# Substitutions in a minibinder against Ruminococcus thioredoxin

The target is thioredoxin from Ruminococcus.

Target sequence: MAVKHLTKENFAQELQVPGKHAVVDFYADWCGPCQGMKPILEELSEECPEVAFYKVNVDEQQALAVQFGISSIPTFCFFDGGALVQTVIGAQPKAQLVRVMEGCWMG

Starting minibinder sequence: PRFKSEEEFFKALNELGEKYGYLFLPPSYYKKMGKTPEDVVEEHKKHITDPEFIEEAEELLEEYLEEMNQ

Computed backbone of the complex, before any changes:
Amino acid sequence: MAVKHLTKENFAQELQVPGKHAVVDFYADWCGPCQGMKPILEELSEECPEVAFYKVNVDEQQALAVQFGISSIPTFCFFDGGALVQTVIGAQPKAQLVRVMEGCWMG
Amino acid sequence: PRFKSEEEFFKALNELGEKYGYLFLPPSYYKKMGKTPEDVVEEHKKHITDPEFIEEAEELLEEYLEEMNQ
């Protein structure tokens, strides 16, 4: 499975890995704009195998949403070795997410 | 008054935000973070550059704050 669920039980294990680049999609099942982003994230996960892609259901994982300060959805958080390096709010075209990813880890 | 509660304010924000591709989480999330409606709008202004959204969101916030001060 290319996009893996994060939970309060596994987020540290998955994200706090030196040198690991990760994108986390915070979403809810009732969120129409969130549903449109799912195929885009799946495409990116196949195109960028060096980047780990995750999703968080905010209704199931409220503590994670609070921990990361998520106030709207979809929200995409970009991590480098467990450090939050960029946040993007709202549904985005695929090209914009790619542009953000390139900016996060190219330096 | 237009807004009887913080939840009604965020419901109005969601009607606005859905046009721009996002929905705000219920106030119970913001309470756990210690954030006010003002904090939420200010944070989103920094990340969202659509001037129509910003203008409309500020108008909604202004109405909400005026009603809470009465």

All structures and outcomes here are computed, and none has been confirmed by experiment.

## Trial 1: Leu25 to Tyr, Tyr29 to Leu, Lys35 to Glu

According to the structural model, these binder substitutions sharply decrease binding relative to the parent, the best design so far. In the parent, loop residue Leu25 lies against target Trp30, Ile70, Ser71 and Ile73, Tyr29 hydrogen-bonds to target Asp59 and the Val58 backbone, and Lys35 only grazes target Gly69. The variant cannot be placed reliably, so crowding at 25 and lost hydrogen bonds at 29 are only possible causes.

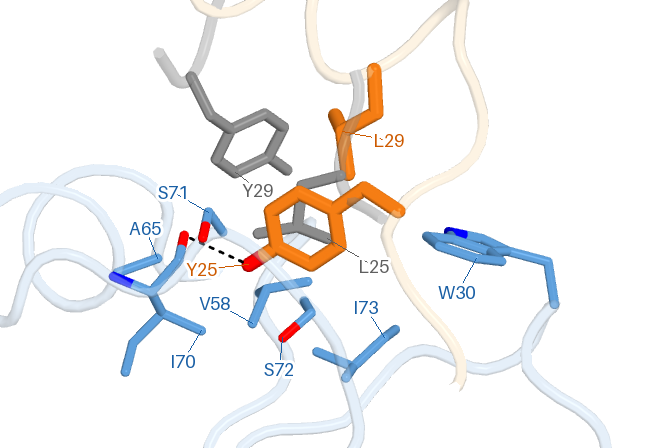
Leu25 to Tyr and Tyr29 to Leu near target Trp30, Val58 and Ile70, with old side chains gray, new ones orange and target residues blue. The close-ups each come from a single predicted structure, whose polar contacts are dashed; the description keeps to bonds found in a majority of the models.

## Trial 2: Lys32 to Arg, His44 to Tyr, Ile48 to Met

The predicted outcome, compared with the parent, is a loss. Binder Lys32 hydrogen-bonds to target Gln62, while His44, in the third helix, hydrogen-bonds to target Ser72. Ile48 hardly reaches target Ile89. Tyrosine may be too long to replace the histidine, but the variant's placement is uncertain.

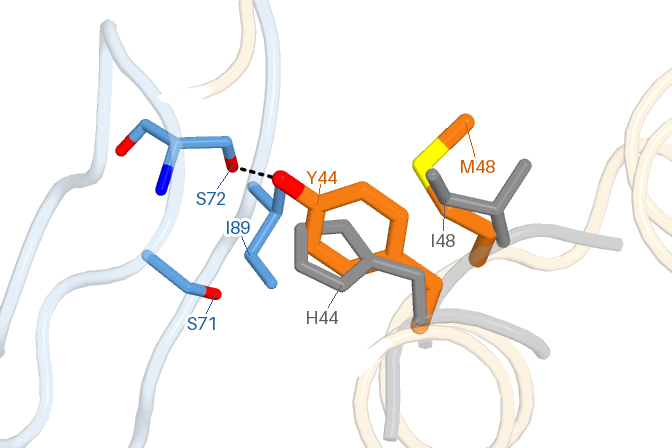
His44 to Tyr and Ile48 to Met beside target Ser71, Ser72 and Ile89.

## Trial 3: Phe24 to Tyr, Leu25 to Ile, Tyr29 to Ser

Think of this set as a predicted downgrade. Binder Phe24 rests on target Ser72 in the parent. Isoleucine at 25 branches closer to the backbone than leucine, and serine at 29 probably falls short of target Asp59. No dependable complex emerges to test either idea.

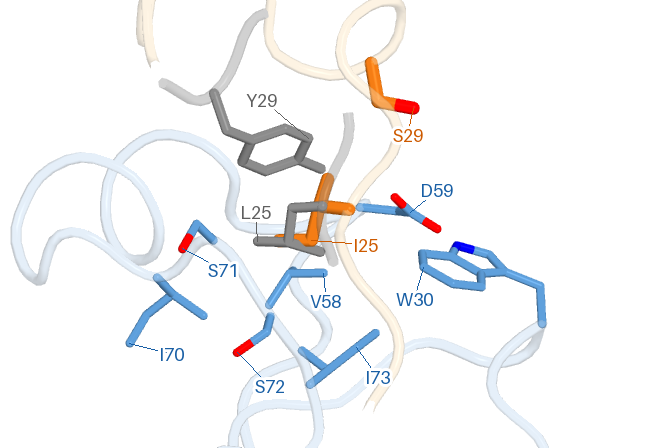
Leu25 to Ile and Tyr29 to Ser near target Trp30, Asp59 and Ile70.

## Trial 4: Leu23 to Phe, Tyr29 to His, Lys35 to Phe

When these substitutions enter the parent, modelled binding weakens. Binder Leu23 sits against Trp30 and Cys31 at the target's active site and forms a backbone hydrogen bond with target Ile73. A rigid ring might disturb that pairing, though the variant's geometry is unresolved.

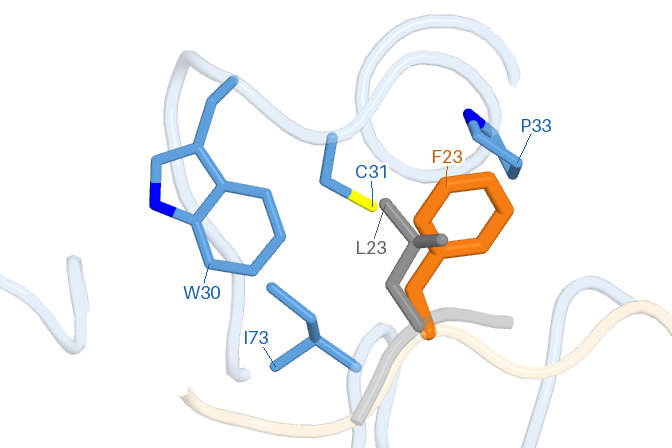
Leu23 to Phe beside target Trp30, Cys31, Pro33 and Ile73.

## Trial 5: Gly21 to Arg, Phe24 to Val, His47 to Leu

Following these substitutions, predicted binding is reduced. Binder Gly21 pairs backbone to backbone with target Ala91, and His47 leans on target Ile89. Glycine may permit a loop shape that arginine resists, but the model finds no trustworthy arrangement to inspect.

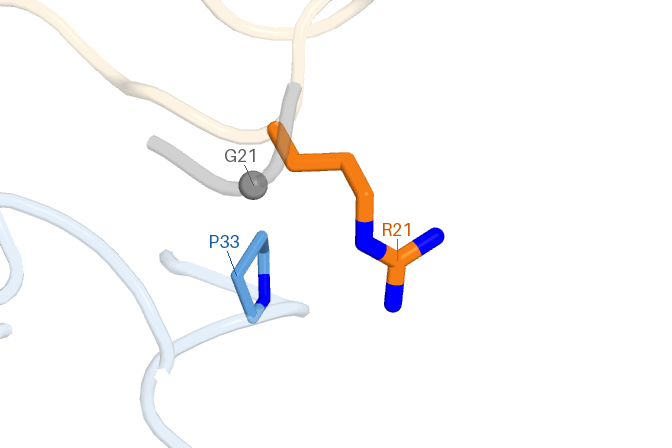
Gly21 to Arg near target Pro33.

## Trial 6: Leu25 to Phe, Tyr30 to Phe, Lys32 to Glu

Checked computationally, this combination looks like a downgrade. Phenylalanine at 30 removes the hydroxyl that can bond to the target's Ser71 backbone, position 25 grows bulkier, and the charge beside target Gln62 reverses. With the variant's position in doubt, any of these could matter.

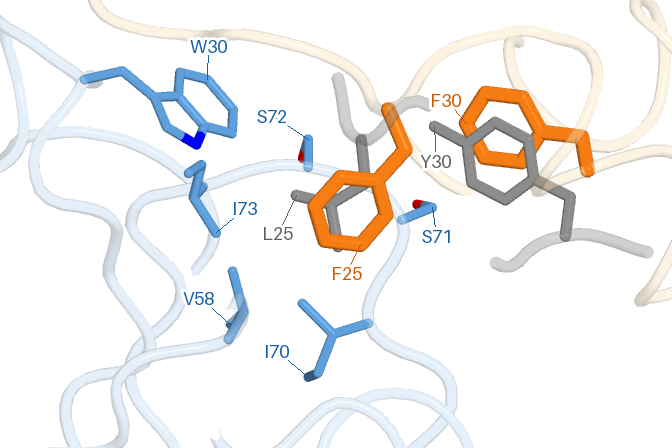
Leu25 to Phe and Tyr30 to Phe near target Trp30, Ile70 and Ser71.

## Trial 7: Leu23 to Gly, Tyr29 to Ile, His47 to Arg

The model leaves binding essentially unaffected by these substitutions, and the parent stays. Binder Gly23 gives up contact with target Trp30 and Cys31 but keeps the backbone bond to Ile73. Ile29 touches target Gln62 without tyrosine's hydrogen bonds, and Arg47 still meets target Ile89. Binder Leu25 also loses several contacts. The leucine at 23 and tyrosine at 29 thus appear replaceable, although opposing effects could be cancelling.

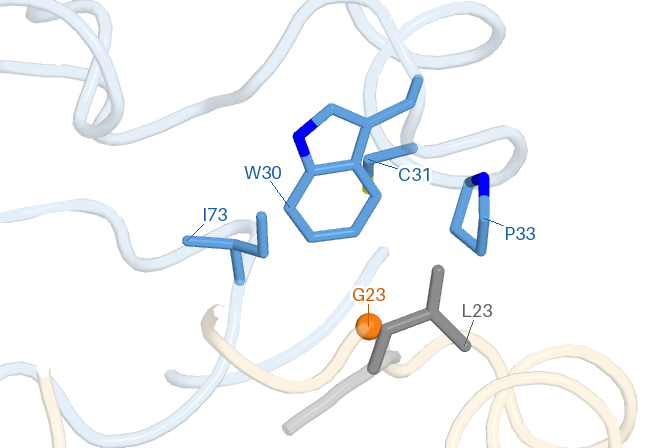
Leu23 to Gly beside target Trp30, Cys31 and Ile73.

## Trial 8: Glu18 to Ser, Tyr22 to Phe, Leu23 to Asn

Against the parent, the computed outcome is a gain, and all three substitutions carry forward. Binder Phe22 contacts target Ser72 and Ile89, whereas tyrosine lay on Gly90. Asn23 preserves leucine's contacts with target Trp30, Cys31 and Ile73, and position 18 has no steady contact before or after. Losing the hydroxyl may let the ring settle against nonpolar Ile89, but binder Phe24 and Leu25 shed contacts, and no substitution is isolated.

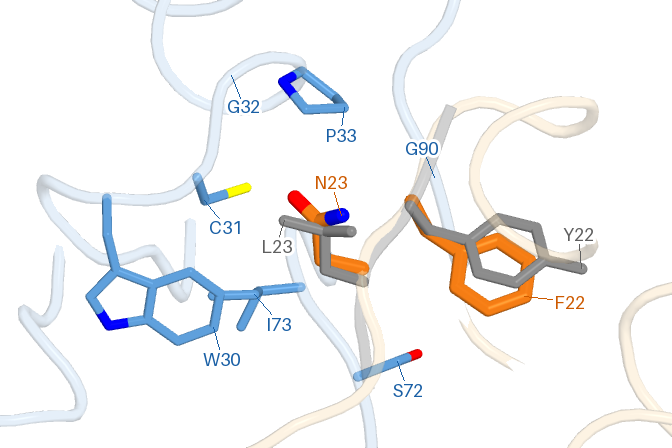
Leu23 to Asn and Tyr22 to Phe near target Trp30, Cys31, Ser72 and Ile73.

## Trial 9: Phe22 to Asn, Asn23 to Asp, Leu25 to Lys

This set amounts to a large predicted downgrade. It removes the ring beside target Ser72 and Ile89 and puts two charges into the binder loop that covers target Trp30 and Ile73. Burying charge there is plausibly costly, though the variant finds no convincing fit.

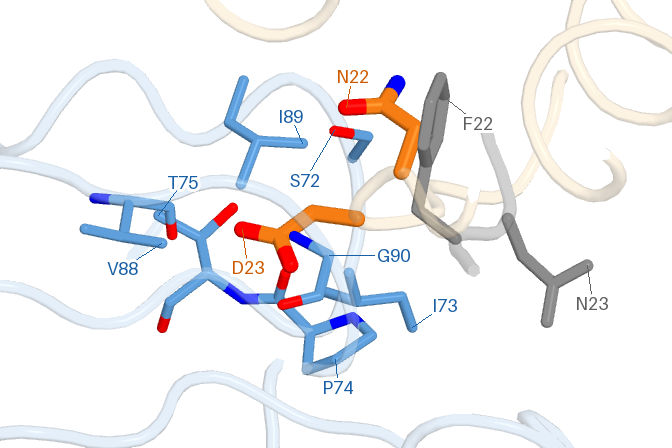
Asn23 to Asp and Phe22 to Asn, laid onto the parent's pose, near target Ser72, Ile73 and Ile89.

## Trial 10: Pro26 to Arg, Tyr29 to Ile, Glu67 to Ser

With these substitutions introduced, predicted binding improves greatly, making this the new parent. Binder Arg26 keeps proline's contact with target Trp30 and adds a salt bridge to Asp59. Ile29 drops tyrosine's hydrogen bond to that aspartate but still lies against target Val58 and Gln62. Position 67 makes no lasting contact. The likeliest reading is that Asp59 prefers a charged partner, with the smaller isoleucine perhaps making room.

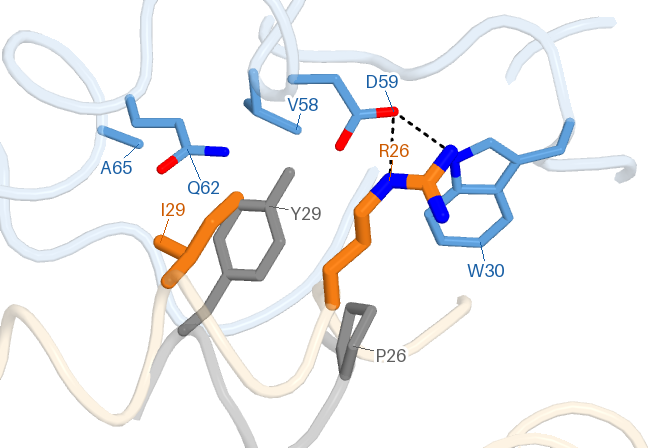
Tyr29 to Ile and Pro26 to Arg near target Trp30, Val58, Asp59 and Gln62.

## Trial 11: Asn23 to Gln, Arg26 to Leu, Glu43 to Asn

After these substitutions, modelled binding is greatly reduced. Binder Gln23 gains a hydrogen bond to the target's Gly32 backbone but leaves Cys31. Asn43 keeps glutamate's bond to target Ser71, while binder Lys35 loses its own. Leu26 still touches target Trp30 but cannot form the Asp59 salt bridge, which is the leading suspect.

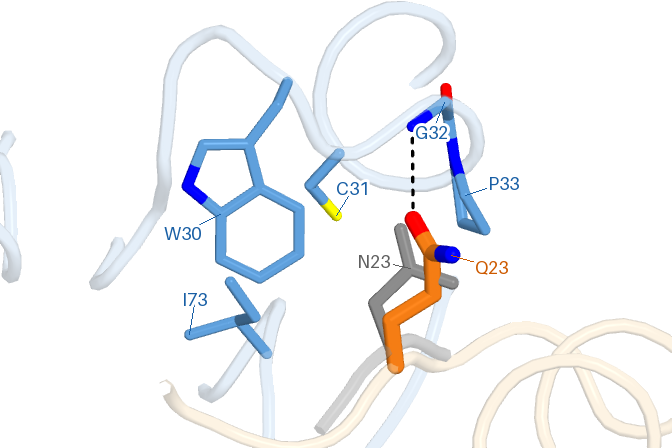
Asn23 to Gln beside target Trp30, Cys31, Gly32 and Pro33.

## Trial 12: Leu25 to Tyr, Glu43 to Gln

In silico, this pair looks like a severe downgrade. Binder Tyr25 adds contact with target Trp30 and a hydrogen bond to the Ile70 backbone. Gln43 keeps the bond to target Ser71 and adds one to the Gly69 backbone. However, binder Arg26 loses both Trp30 and Asp59. The larger ring may displace it, and the added contacts apparently do not compensate.

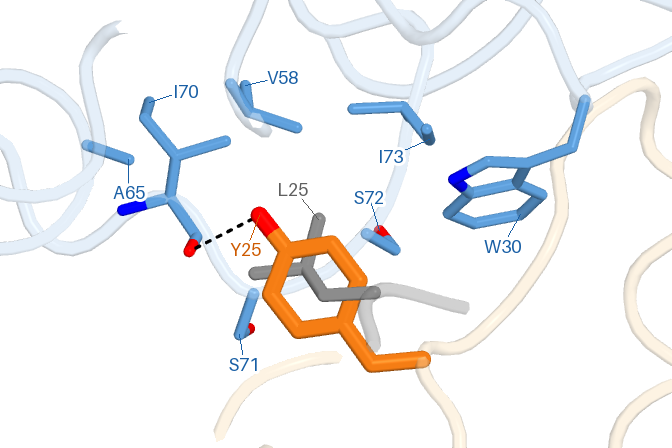
Leu25 to Tyr among target Trp30, Val58, Ile70 and Ile73.

## Trial 13: Asn23 to Val, Arg26 to Tyr, Lys32 to Leu

The model predicts a steep decrease in binding. Binder Val23 keeps the backbone bond to target Ile73, but Tyr26 has no steady partner. Leu32 exchanges a hydrogen bond to target Gln62 for nonpolar contact with Val66, and binder Tyr30 loses its bond to target Ser71. Again a large loss accompanies a missing salt bridge, though other polar contacts vanish too.

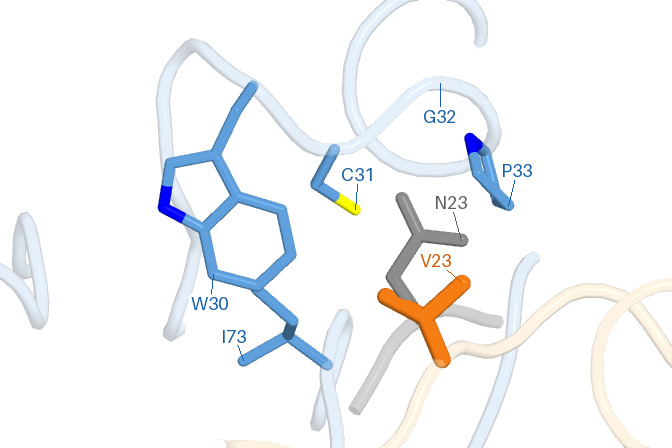
Asn23 to Val beside target Trp30, Cys31 and Ile73.

## Trial 14: Asp39 to Glu, His47 to Arg

Relative to the parent, the predicted result is a gain, and both substitutions are kept. Binder Arg47 retains contact with target Ile89 and adds a hydrogen bond to Ser72, while binder His44 and Lys35 lose bonds to target Ser72 and Ser71, respectively. Position 39 makes no steady contact, so arginine is the likelier contributor, its long chain suiting Ile89 and its polar tip the serine. It lacked that bond in trial 7, so context seems to matter.

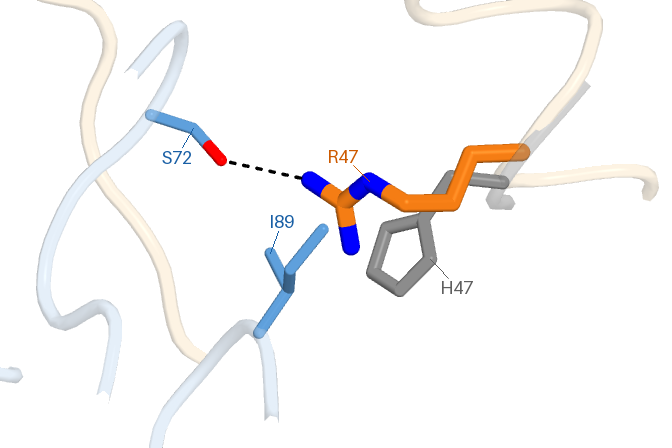
His47 to Arg beside target Ser72 and Ile89.

## Trial 15: Asn14 to Phe, Lys32 to Gln, Glu43 to Thr

Regard these substitutions as a major downgrade in predicted binding. In the parent, binder Asn14 just brushes target Trp30, Lys32 rests on target Gln62, and Glu43 hydrogen-bonds to target Ser71. Threonine may not reach the serine, but the modelled complex is too uncertain to tell.

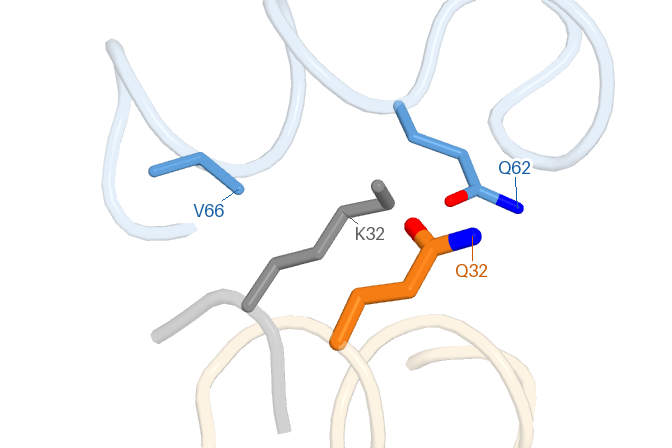
Lys32 to Gln, laid onto the parent's pose, near target Gln62 and Val66.

## Trial 16: Phe24 to Trp, Ser28 to Thr

When this pair is introduced, computed binding weakens sharply. Before and after, binder positions 24 and 28 only skim the target, near Trp30 and Gln62 respectively. Binder Lys32 loses contact with Gln62, but the contacts do not explain so large a drop.

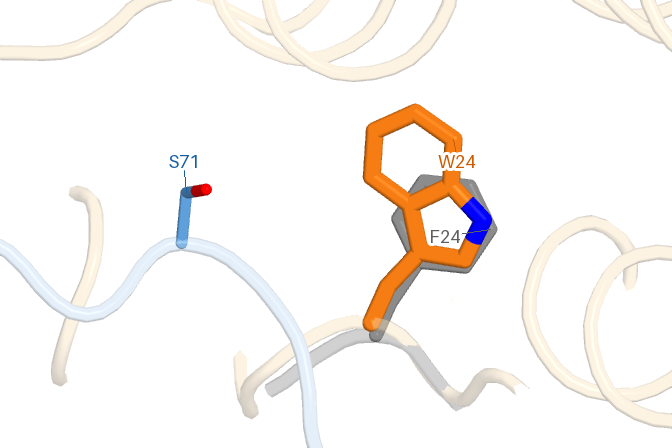
Phe24 to Trp near target Ser71.

## Trial 17: Gly21 to Trp, Leu25 to Tyr, His44 to Asn

Following these substitutions, expected binding is much reduced. They alter the binder glycine paired with target Ala91, the leucine lying along target Ile70 to Ile73, and the histidine bonded to the target's Ser71 backbone. Added bulk in the loop is a plausible cause, but no reliable structure confirms it.

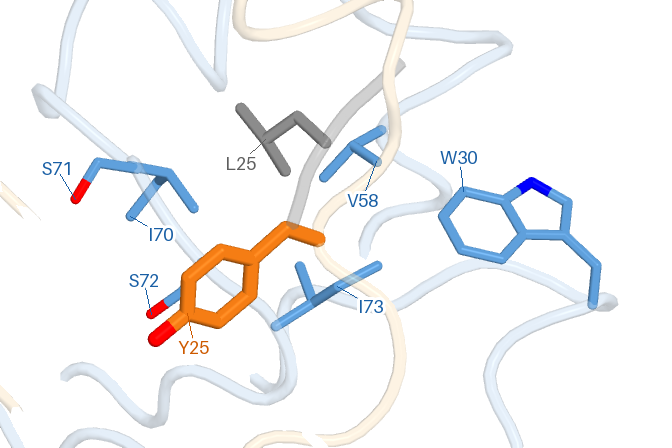
Leu25 to Tyr, laid onto the parent's pose, near target Trp30, Ile70 and Ile73.

## The final design

The best design comes from trial 14 and combines the substitutions of trials 8, 10 and 14. It is predicted to bind far better than the start, with a confidently modelled interface.

Final sequence: PRFKSEEEFFKALNELGSKYGFNFLRPSIYKKMGKTPEEVVEEHKKRITDPEFIEEAEELLEEYLESMNQ

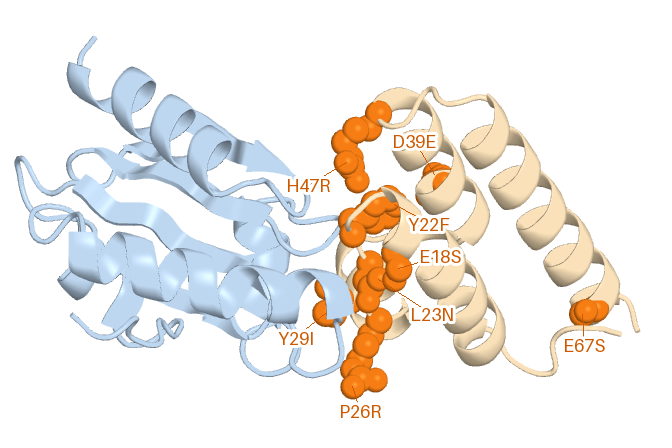
The final complex, with the target pale blue, the binder pale orange and side chains that differ from the start as orange spheres.

## What the target wants from a binder

The predictions favor a binder loop that pairs with the target backbone, from Gly21 to target Ala91 and from position 23 to target Ile73. They favor phenylalanine at 22 against target Ser72, a compact, neutral asparagine at 23 beside target Trp30 and Cys31, and leucine at 25 along target Ile70 to Ile73. Arginine at 26 bridges to target Asp59, and every variant seen to lose that bridge fares far worse.

From the second helix, the favored arrangement sets nonpolar Ile29 against target Val58 and Gln62, Lys32 against Gln62, and Met33 against Val66. Target Ser71 and Ser72 take hydrogen bonds from binder Tyr30, Glu43, His44 and Arg47, the last also covering target Ile89.

The predictions discourage bulk at binder positions 21 and 25, charge at 23 and 25, replacing Phe24, and gaining contacts at the expense of Arg26. Every substitution was tested alongside others, so these preferences remain inferences about individual positions.